# Mutations in a minibinder against a MarR family regulator

The target was a bacterial DNA-binding transcriptional regulator of the MarR family.

Target sequence: MESSELLGTRLRLLLDLLDDGVTALYPSLGLEGFRPRFTPILRQLAAEGPASIRDLARAIGVTHSAASQTVAQMAKEELVTLSPGADARQRIVRLTSRAEALLPALDREWAATSAAAAELDAELPYPLSRLVDEALEALRRRPMRDRISESARRL

Starting binder sequence: PPPLYNPDMTLDEFIAYVLSVFEAHGRDKVAEEFRRLVAAAGDERLEALVREFFAPYLAEDEENLTDEEVLNRAFDFVDWLDEQAQ

The predicted pose of the binder on its target:
């Protein structure tokens, strides 16, 4: 099996192993309903205040649909509320008091996760964090769909 | 509440359900915008767009959605449909 085979499958396994370590601490930190994917939105709202789903998506670098799905899940966990904006289609997202009360525990978890990630990076010949950033940039510049289509034409 | 779309639904059933979600939440102006966008798209194009938008959610086998999740999905579809009309 060549090293590039089953890349997607192996990346899913890697993510599961990384997430298991992250989510394993949540009960001891009082974060039972919190999901790692909430972090970018939570941090953006805490730093900059209420925002539309469109502005959140833009700020954290995800699709509008991805931001909207995450916001809906955060609302289900009572971490945010949504209200109408000035435009009838605008949905303004605000942190709840419950979310604000969780921020100190989340800050501790984020620091622990960052420290663990730095230790993992140091064990590797090339830092995983840097490789991920470079891979993301390469795929934004030339999407995987295009790479697959071009390769299929040559085979 | 049930998901907004599944393959067994007719286009008319889908449209009616989306409208009912907006109306139940007092979003009559968005419901009017949805009606306009639906009329502008036409049935064949709308059916193709619905299938494209909802394909990821069918793959996820979503069940037990909250009222807010259904409403949020309806807003997302209206925004997406409007973008496709540009």
């Amino acid at each position: 099996m060549e090293s590039s085979e089953l890349l997607g499958t192996r990346l899913r396994l890697l993510l599961d192993l990384l997430d298991d370590g992250v989510t394993a601490l949540y009960p001891s930190l009082g974060l039972e309903g919190f999901r790692p994917r909430f972090t970018p939105i939570l941090r953006q709202l805490a730093a900059e205040g209420p925002a539309s789903i469109r502005d959140l998506a833009r700020a954290i670098g995800v699709t509008h649909s991805a931001a909207s799905q995450t916001v809906a899940q955060m609302a289900k966990e009572e971490l945010v509320t949504l209200s109408p904006g000035a435009d009838a289609r605008q949905r303004i997202v605000r942190l709840t008091s419950r979310a604000e009360a969780l921020l100190p525990a989340l800050d501790r978890e984020w620091a622990a996760t960052s420290a663990a990630a730095a230790e993992l990076d140091a064990e590797l010949p090339y830092p995983l964090s840097r490789l991920v950033d470079e891979a993301l940039e390469a795929l934004r510049r030339r999407p995987m769909r295009d790479r697959i289509s071009e390769s299929a034409r040559r085979l | 509440p049930p998901p907004l779309y599944n393959p067994d639904m007719t286009l008319d059933e889908f449209i009616a359900y989306v409208l009912s979600v907006f109306e139940a939440h007092g979003r009559d102006k968005v419901a009017e915008e949805f009606r306009r966008l639906v009329a502008a798209a036409g049935d064949e194009r709308l059916e193709a767009l619905v299938r494209e938008f909802f394909a990821p959610y069918l793959a996820e086998d979503e069940e037990n959605l909250t009222d807010e999740e259904v409403l949020n999905r309806a807003f997302d579809f209206v925004d997406w449909l409007d973008e496709q009309a540009q």

All structures and binding outcomes described here were computed, and none was measured.

(1) With the mutation D79V, predicted binding dropped below that of the starting design, the first incumbent. D79, on binder helix 4, had formed salt bridges with target R89 and R91. Valine offered no charge to pair with either arginine, which probably explained the loss.

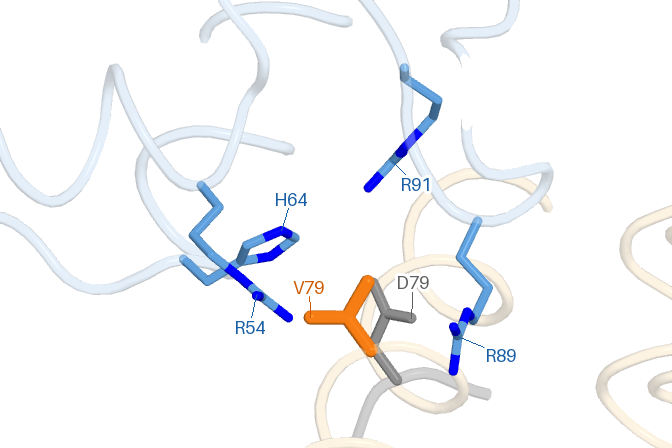
Binder mutation D79V (old side chain gray, new one orange) with target R54, H64, R89 and R91 (blue). In every panel, a dashed line is a polar contact in that particular model; the text counts only contacts that most of the models share.

(2) Benchmarked against the incumbent, the E33K candidate ranked lower for predicted binding. E33, on binder helix 2, had rested against target R89 and formed a salt bridge with it. The candidate could not be placed reliably, but lysine presumably turned that attraction into repulsion.

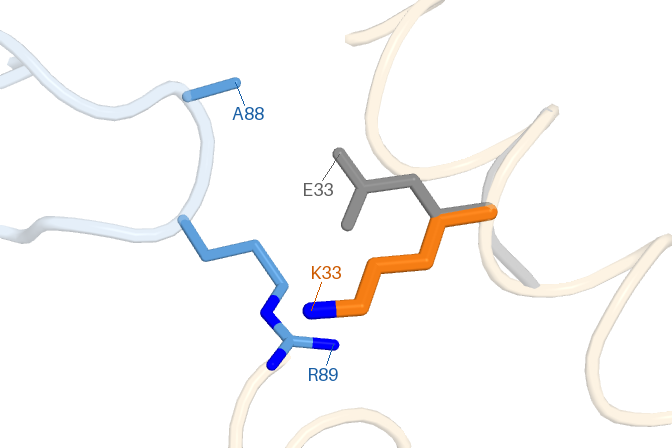
E33K overlaid on the earlier design's pose, with target A88 and R89.

(3) The F75D candidate's affinity was estimated to be lower than the incumbent's. F75, on binder helix 4, had lain against target R89 and R91. Although aspartate complemented their charge, arginine also presents a hydrocarbon stem, and this position apparently needed a nonpolar side chain to cover it.

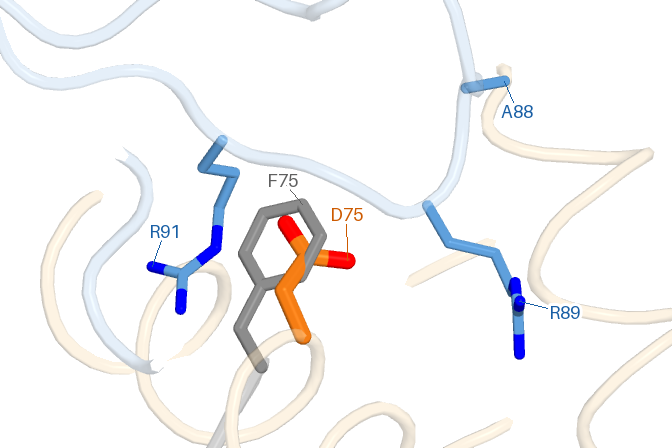
F75D with target A88, R89 and R91.

(4) Following D76N, modelled binding was reduced. D76, on binder helix 4, had made a hydrogen bond to target S68 and a salt bridge with target R91. Asparagine, similar in size and still polar, probably gave up the ionic attraction without supplying anything in return.

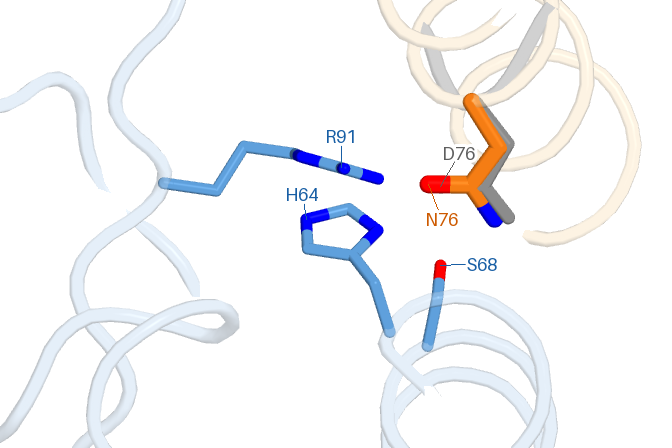
D76N overlaid on the earlier design's pose, with target H64, S68 and R91.

(5) The candidate combining K29E and N72Y was predicted to perform worse than the incumbent. On binder helix 2, K29 had touched target A88; on helix 4, N72 had hydrogen-bonded to target S68 and R91 and contacted target A72. A bulky tyrosine may have disrupted this network, although its effect could not be separated from the charge reversal.

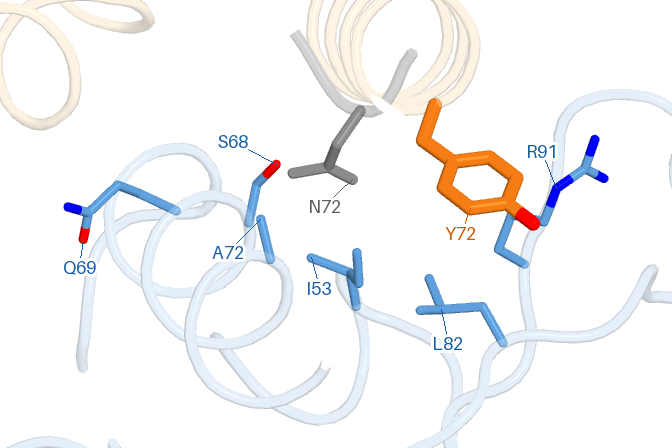
N72Y with target S68, A72, L82 and R91.

(6) F75L rendered the binder more potent in the predictions, and this candidate became the incumbent. Leucine preserved the packing against target R89 and R91, consistent with a nonpolar requirement that did not depend on a ring. The binder also shifted, bringing its F53 against target S65 and S68 and its P56 against S65. This new packing apparently outweighed losing the contact between binder K29 and target A88, and the salt bridges from binder D76 and D79 to target R91.

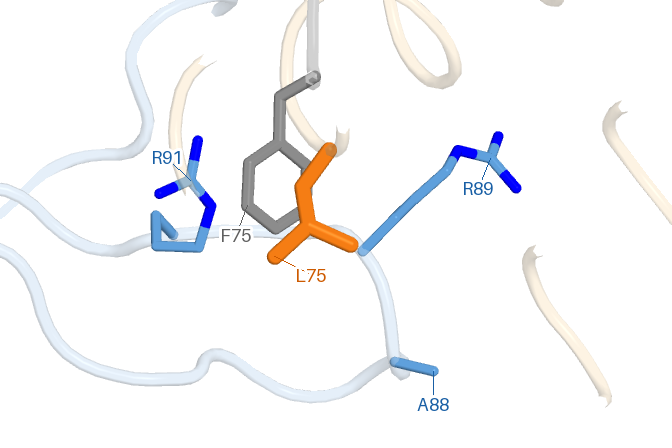
F75L with target A88, R89 and R91.

(7) Given D76F and W80F together on helix 4, predicted binding rose sharply, and both were carried forward. In the shifted pose, binder D76 had touched target I53 and hydrogen-bonded to target H64 and S68. F76 instead packed against target I53, S68, L82 and R91, suggesting that a hydrophobic ring suited this partly nonpolar patch. Binder F80 kept the tryptophan's contact with H64. Binder D79 gained packing with target R54 and a hydrogen bond to H64, and binder D82 gained a salt bridge to R54. Neither mutation was tested alone.

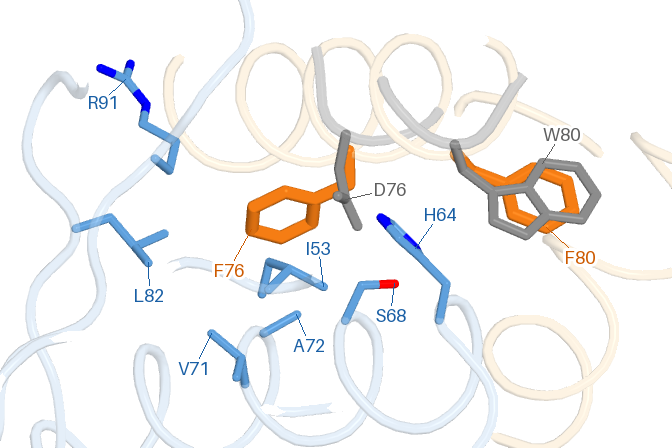
D76F and W80F with target I53, H64, S68, L82 and R91.

(8) Compared with the incumbent, the candidate carrying F53W and F76D ranked far lower for computed binding. On binder helix 3, W53 retained contact with target S65 and S68 and also reached target H64. The restored aspartate hydrogen-bonded to S68 but gave up the ring's packing, while binder D79 lost its packing with target R54 and its hydrogen bond to H64. Removing the ring was a plausible cause, though the larger tryptophan may have contributed.

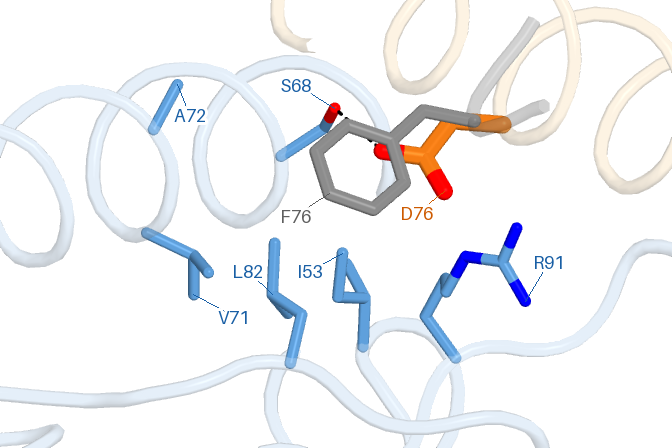
F76D with target I53, S68, L82 and R91.

(9) The E62F candidate's affinity was estimated to be close to the incumbent's, and the mutation was not kept. E62, in a binder loop, had no stable partner, whereas phenylalanine reached target A72, Q73 and K76. Packing was lost between binder E60 and target Q73 and between binder D79 and target R54, possibly cancelling the gain.

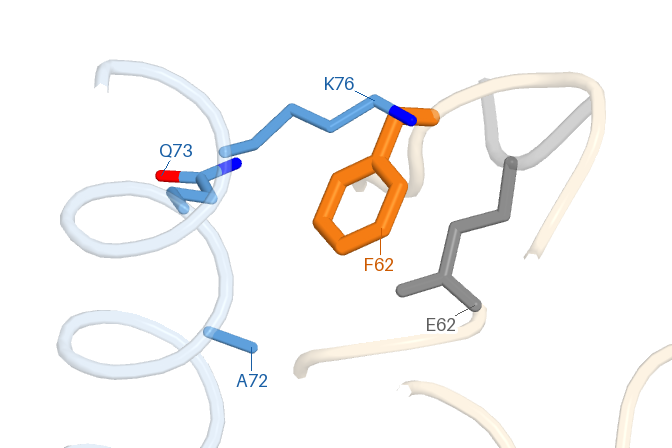
E62F with target A72, Q73 and K76.

(10) After E69R, predicted binding was greatly reduced. E69, on binder helix 4, had formed a salt bridge with target K76. No dependable structure of the complex emerged, but arginine would have removed that pairing and set two positive charges near each other.

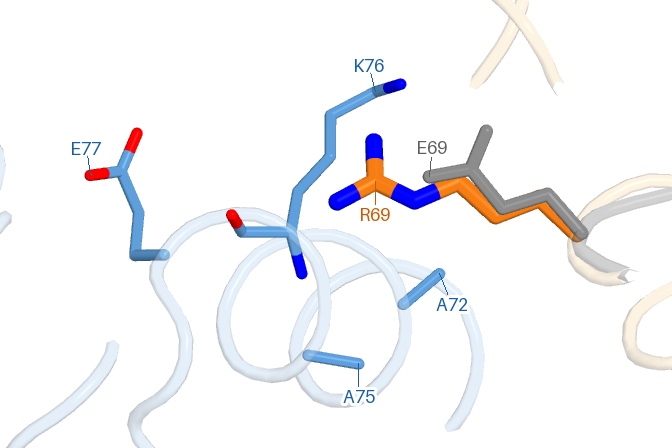
E69R overlaid on the earlier design's pose, with target A72, A75, K76 and E77.

(11) The candidate with E60Q and F76Y was predicted to perform far worse than the incumbent. E60, on binder helix 3, had formed salt bridges with target R35 and R37 and a hydrogen bond to target Q73. Glutamine removed the charge, while tyrosine added a hydroxyl to the ring that had faced nonpolar target I53 and L82. Either change could have been responsible, and the candidate's placement was too uncertain to tell.

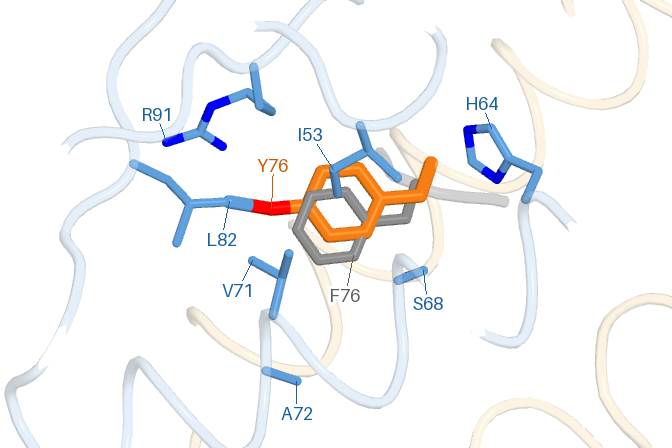
F76Y with target I53, S68, V71, L82 and R91.

(12) Y57F made the binder more potent in the model, giving a new incumbent. Y57, on binder helix 3, had hydrogen-bonded to target S68 and to the backbone of target S68 and Q69. F57 lost these bonds, kept the packing against Q69 and added packing against S68. The ring may have seated better without its hydroxyl, whose bonds perhaps did not repay the cost of leaving water.

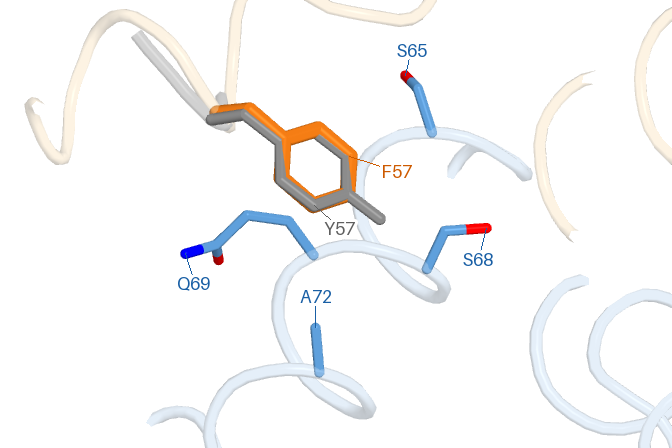
Y57F with target S65, S68, Q69 and A72.

(13) With D79N, computed binding fell steeply. Binder D79 by then formed salt bridges with target R54 and R89 and a hydrogen bond to target H64. Because asparagine has nearly the same shape and can still hydrogen-bond, the result pointed to the negative charge as the important feature, in agreement with D79V.

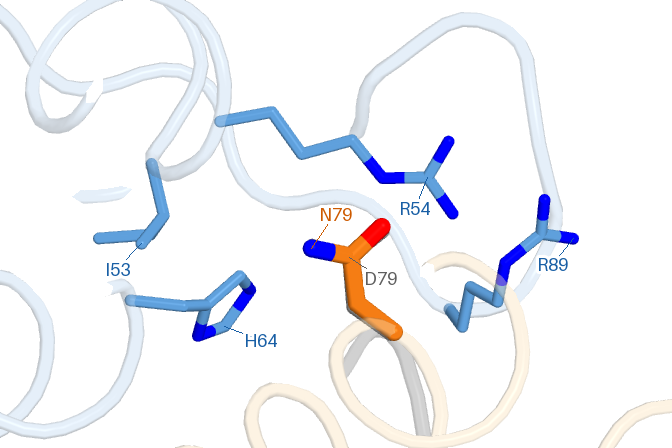
D79N overlaid on the earlier design's pose, with target R54, H64 and R89.

(14) Set against the incumbent, the E52Q candidate ranked about equally for predicted binding and was not adopted. At this position on binder helix 3, both side chains only grazed target S65, so the charge probably mattered little. Contacts gained elsewhere, including a salt bridge from binder E62 to target K76, brought no evident benefit.

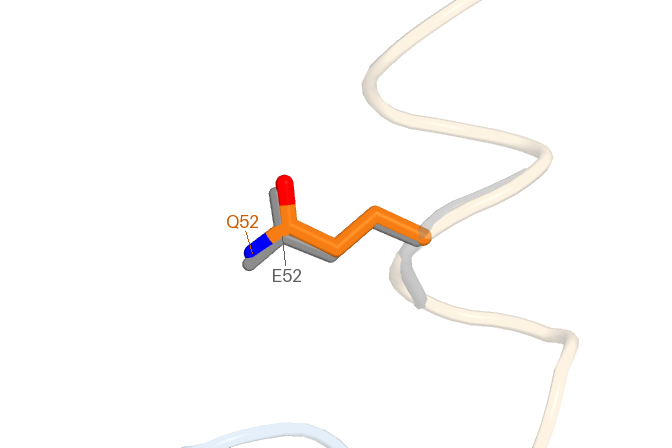
E52Q, with no target residue near enough to be drawn.

(15) Affinity with R27D and R73Q was estimated to be similar to that of the incumbent, which was retained. Binder R27, in a loop, had sat near the like charge of target R91, and R73, on binder helix 4, had brushed target A72. Neither replacement engaged the target consistently. Relieving the repulsion might have been expected to help, and the contacts did not explain why the pair made little difference.

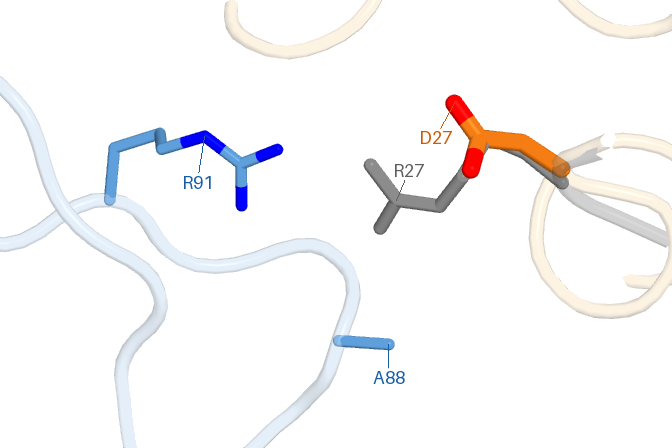
R27D with target A88 and R91.

(16) Following E69Y and D79W, modelled binding was severely weakened. Both mutations put aromatic side chains in place of helix 4 carboxylates: binder E69 had paired with target K76, and binder D79 with target R54 and R89. Their separate effects were unresolved, but earlier single mutations suggested that both charges mattered.

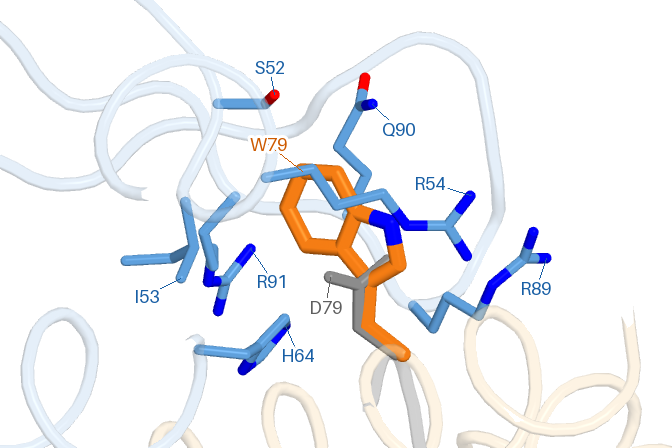
D79W overlaid on the earlier design's pose, with target R54, H64, R89 and R91.

(17) E33K, this time in the updated incumbent, was predicted to perform far worse against the target. Binder E33 had kept its packing and salt bridge with target R89 through the intervening changes. As in the second candidate, placing a positive charge beside that arginine was the likely cause.

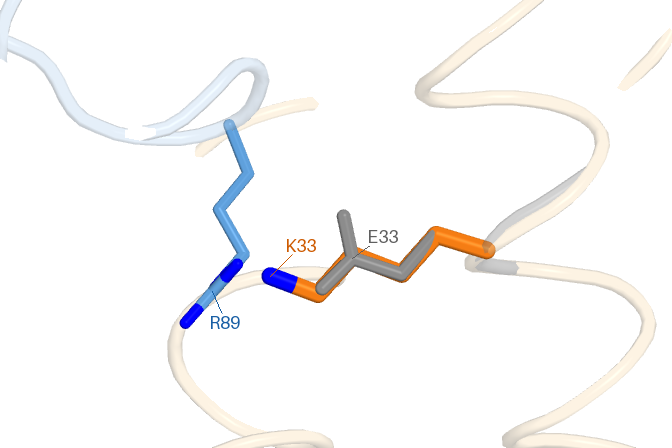
E33K overlaid on the earlier design's pose, with target R89.

The best design overall was the twelfth candidate, carrying Y57F, F75L, D76F and W80F. It was predicted to bind far better than the starting design, and its interface was modelled with confidence.

Final binder sequence: PPPLYNPDMTLDEFIAYVLSVFEAHGRDKVAEEFRRLVAAAGDERLEALVREFFAPFLAEDEENLTDEEVLNRALFFVDFLDEQAQ

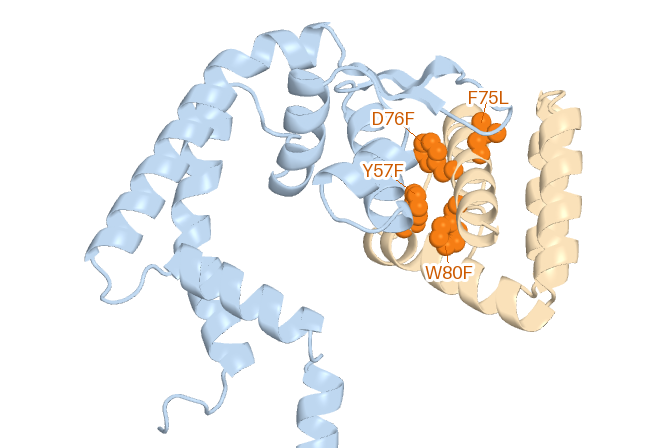
The final complex, with the target pale blue, the binder pale orange and side chains that differ from the start as orange spheres.

Against this target, the predictions favored nonpolar packing from binder helices 3 and 4, flanked by acidic side chains. The preferred nonpolar residues were binder F57 against target S68 and Q69, L75 against target R89 and R91, and F76 against target I53 and L82. The benefit of F76 was seen only together with F80, which lay against target H64.

The best-supported acidic positions were binder D79, facing target R54 and R89; E33, facing target R89; and E69, facing target K76. Binder E60 and D82 also formed salt bridges, but E60 was changed only in a pair and D82 was never varied.

The predictions disfavored reversing the charge at binder position 33 or 69, neutralizing position 79, and making position 75 acidic. Less certainly, they also disfavored a more polar replacement for F76. Changes at the margins, at binder positions 27, 52, 62 and 73, brought no predicted advantage even when they added contacts.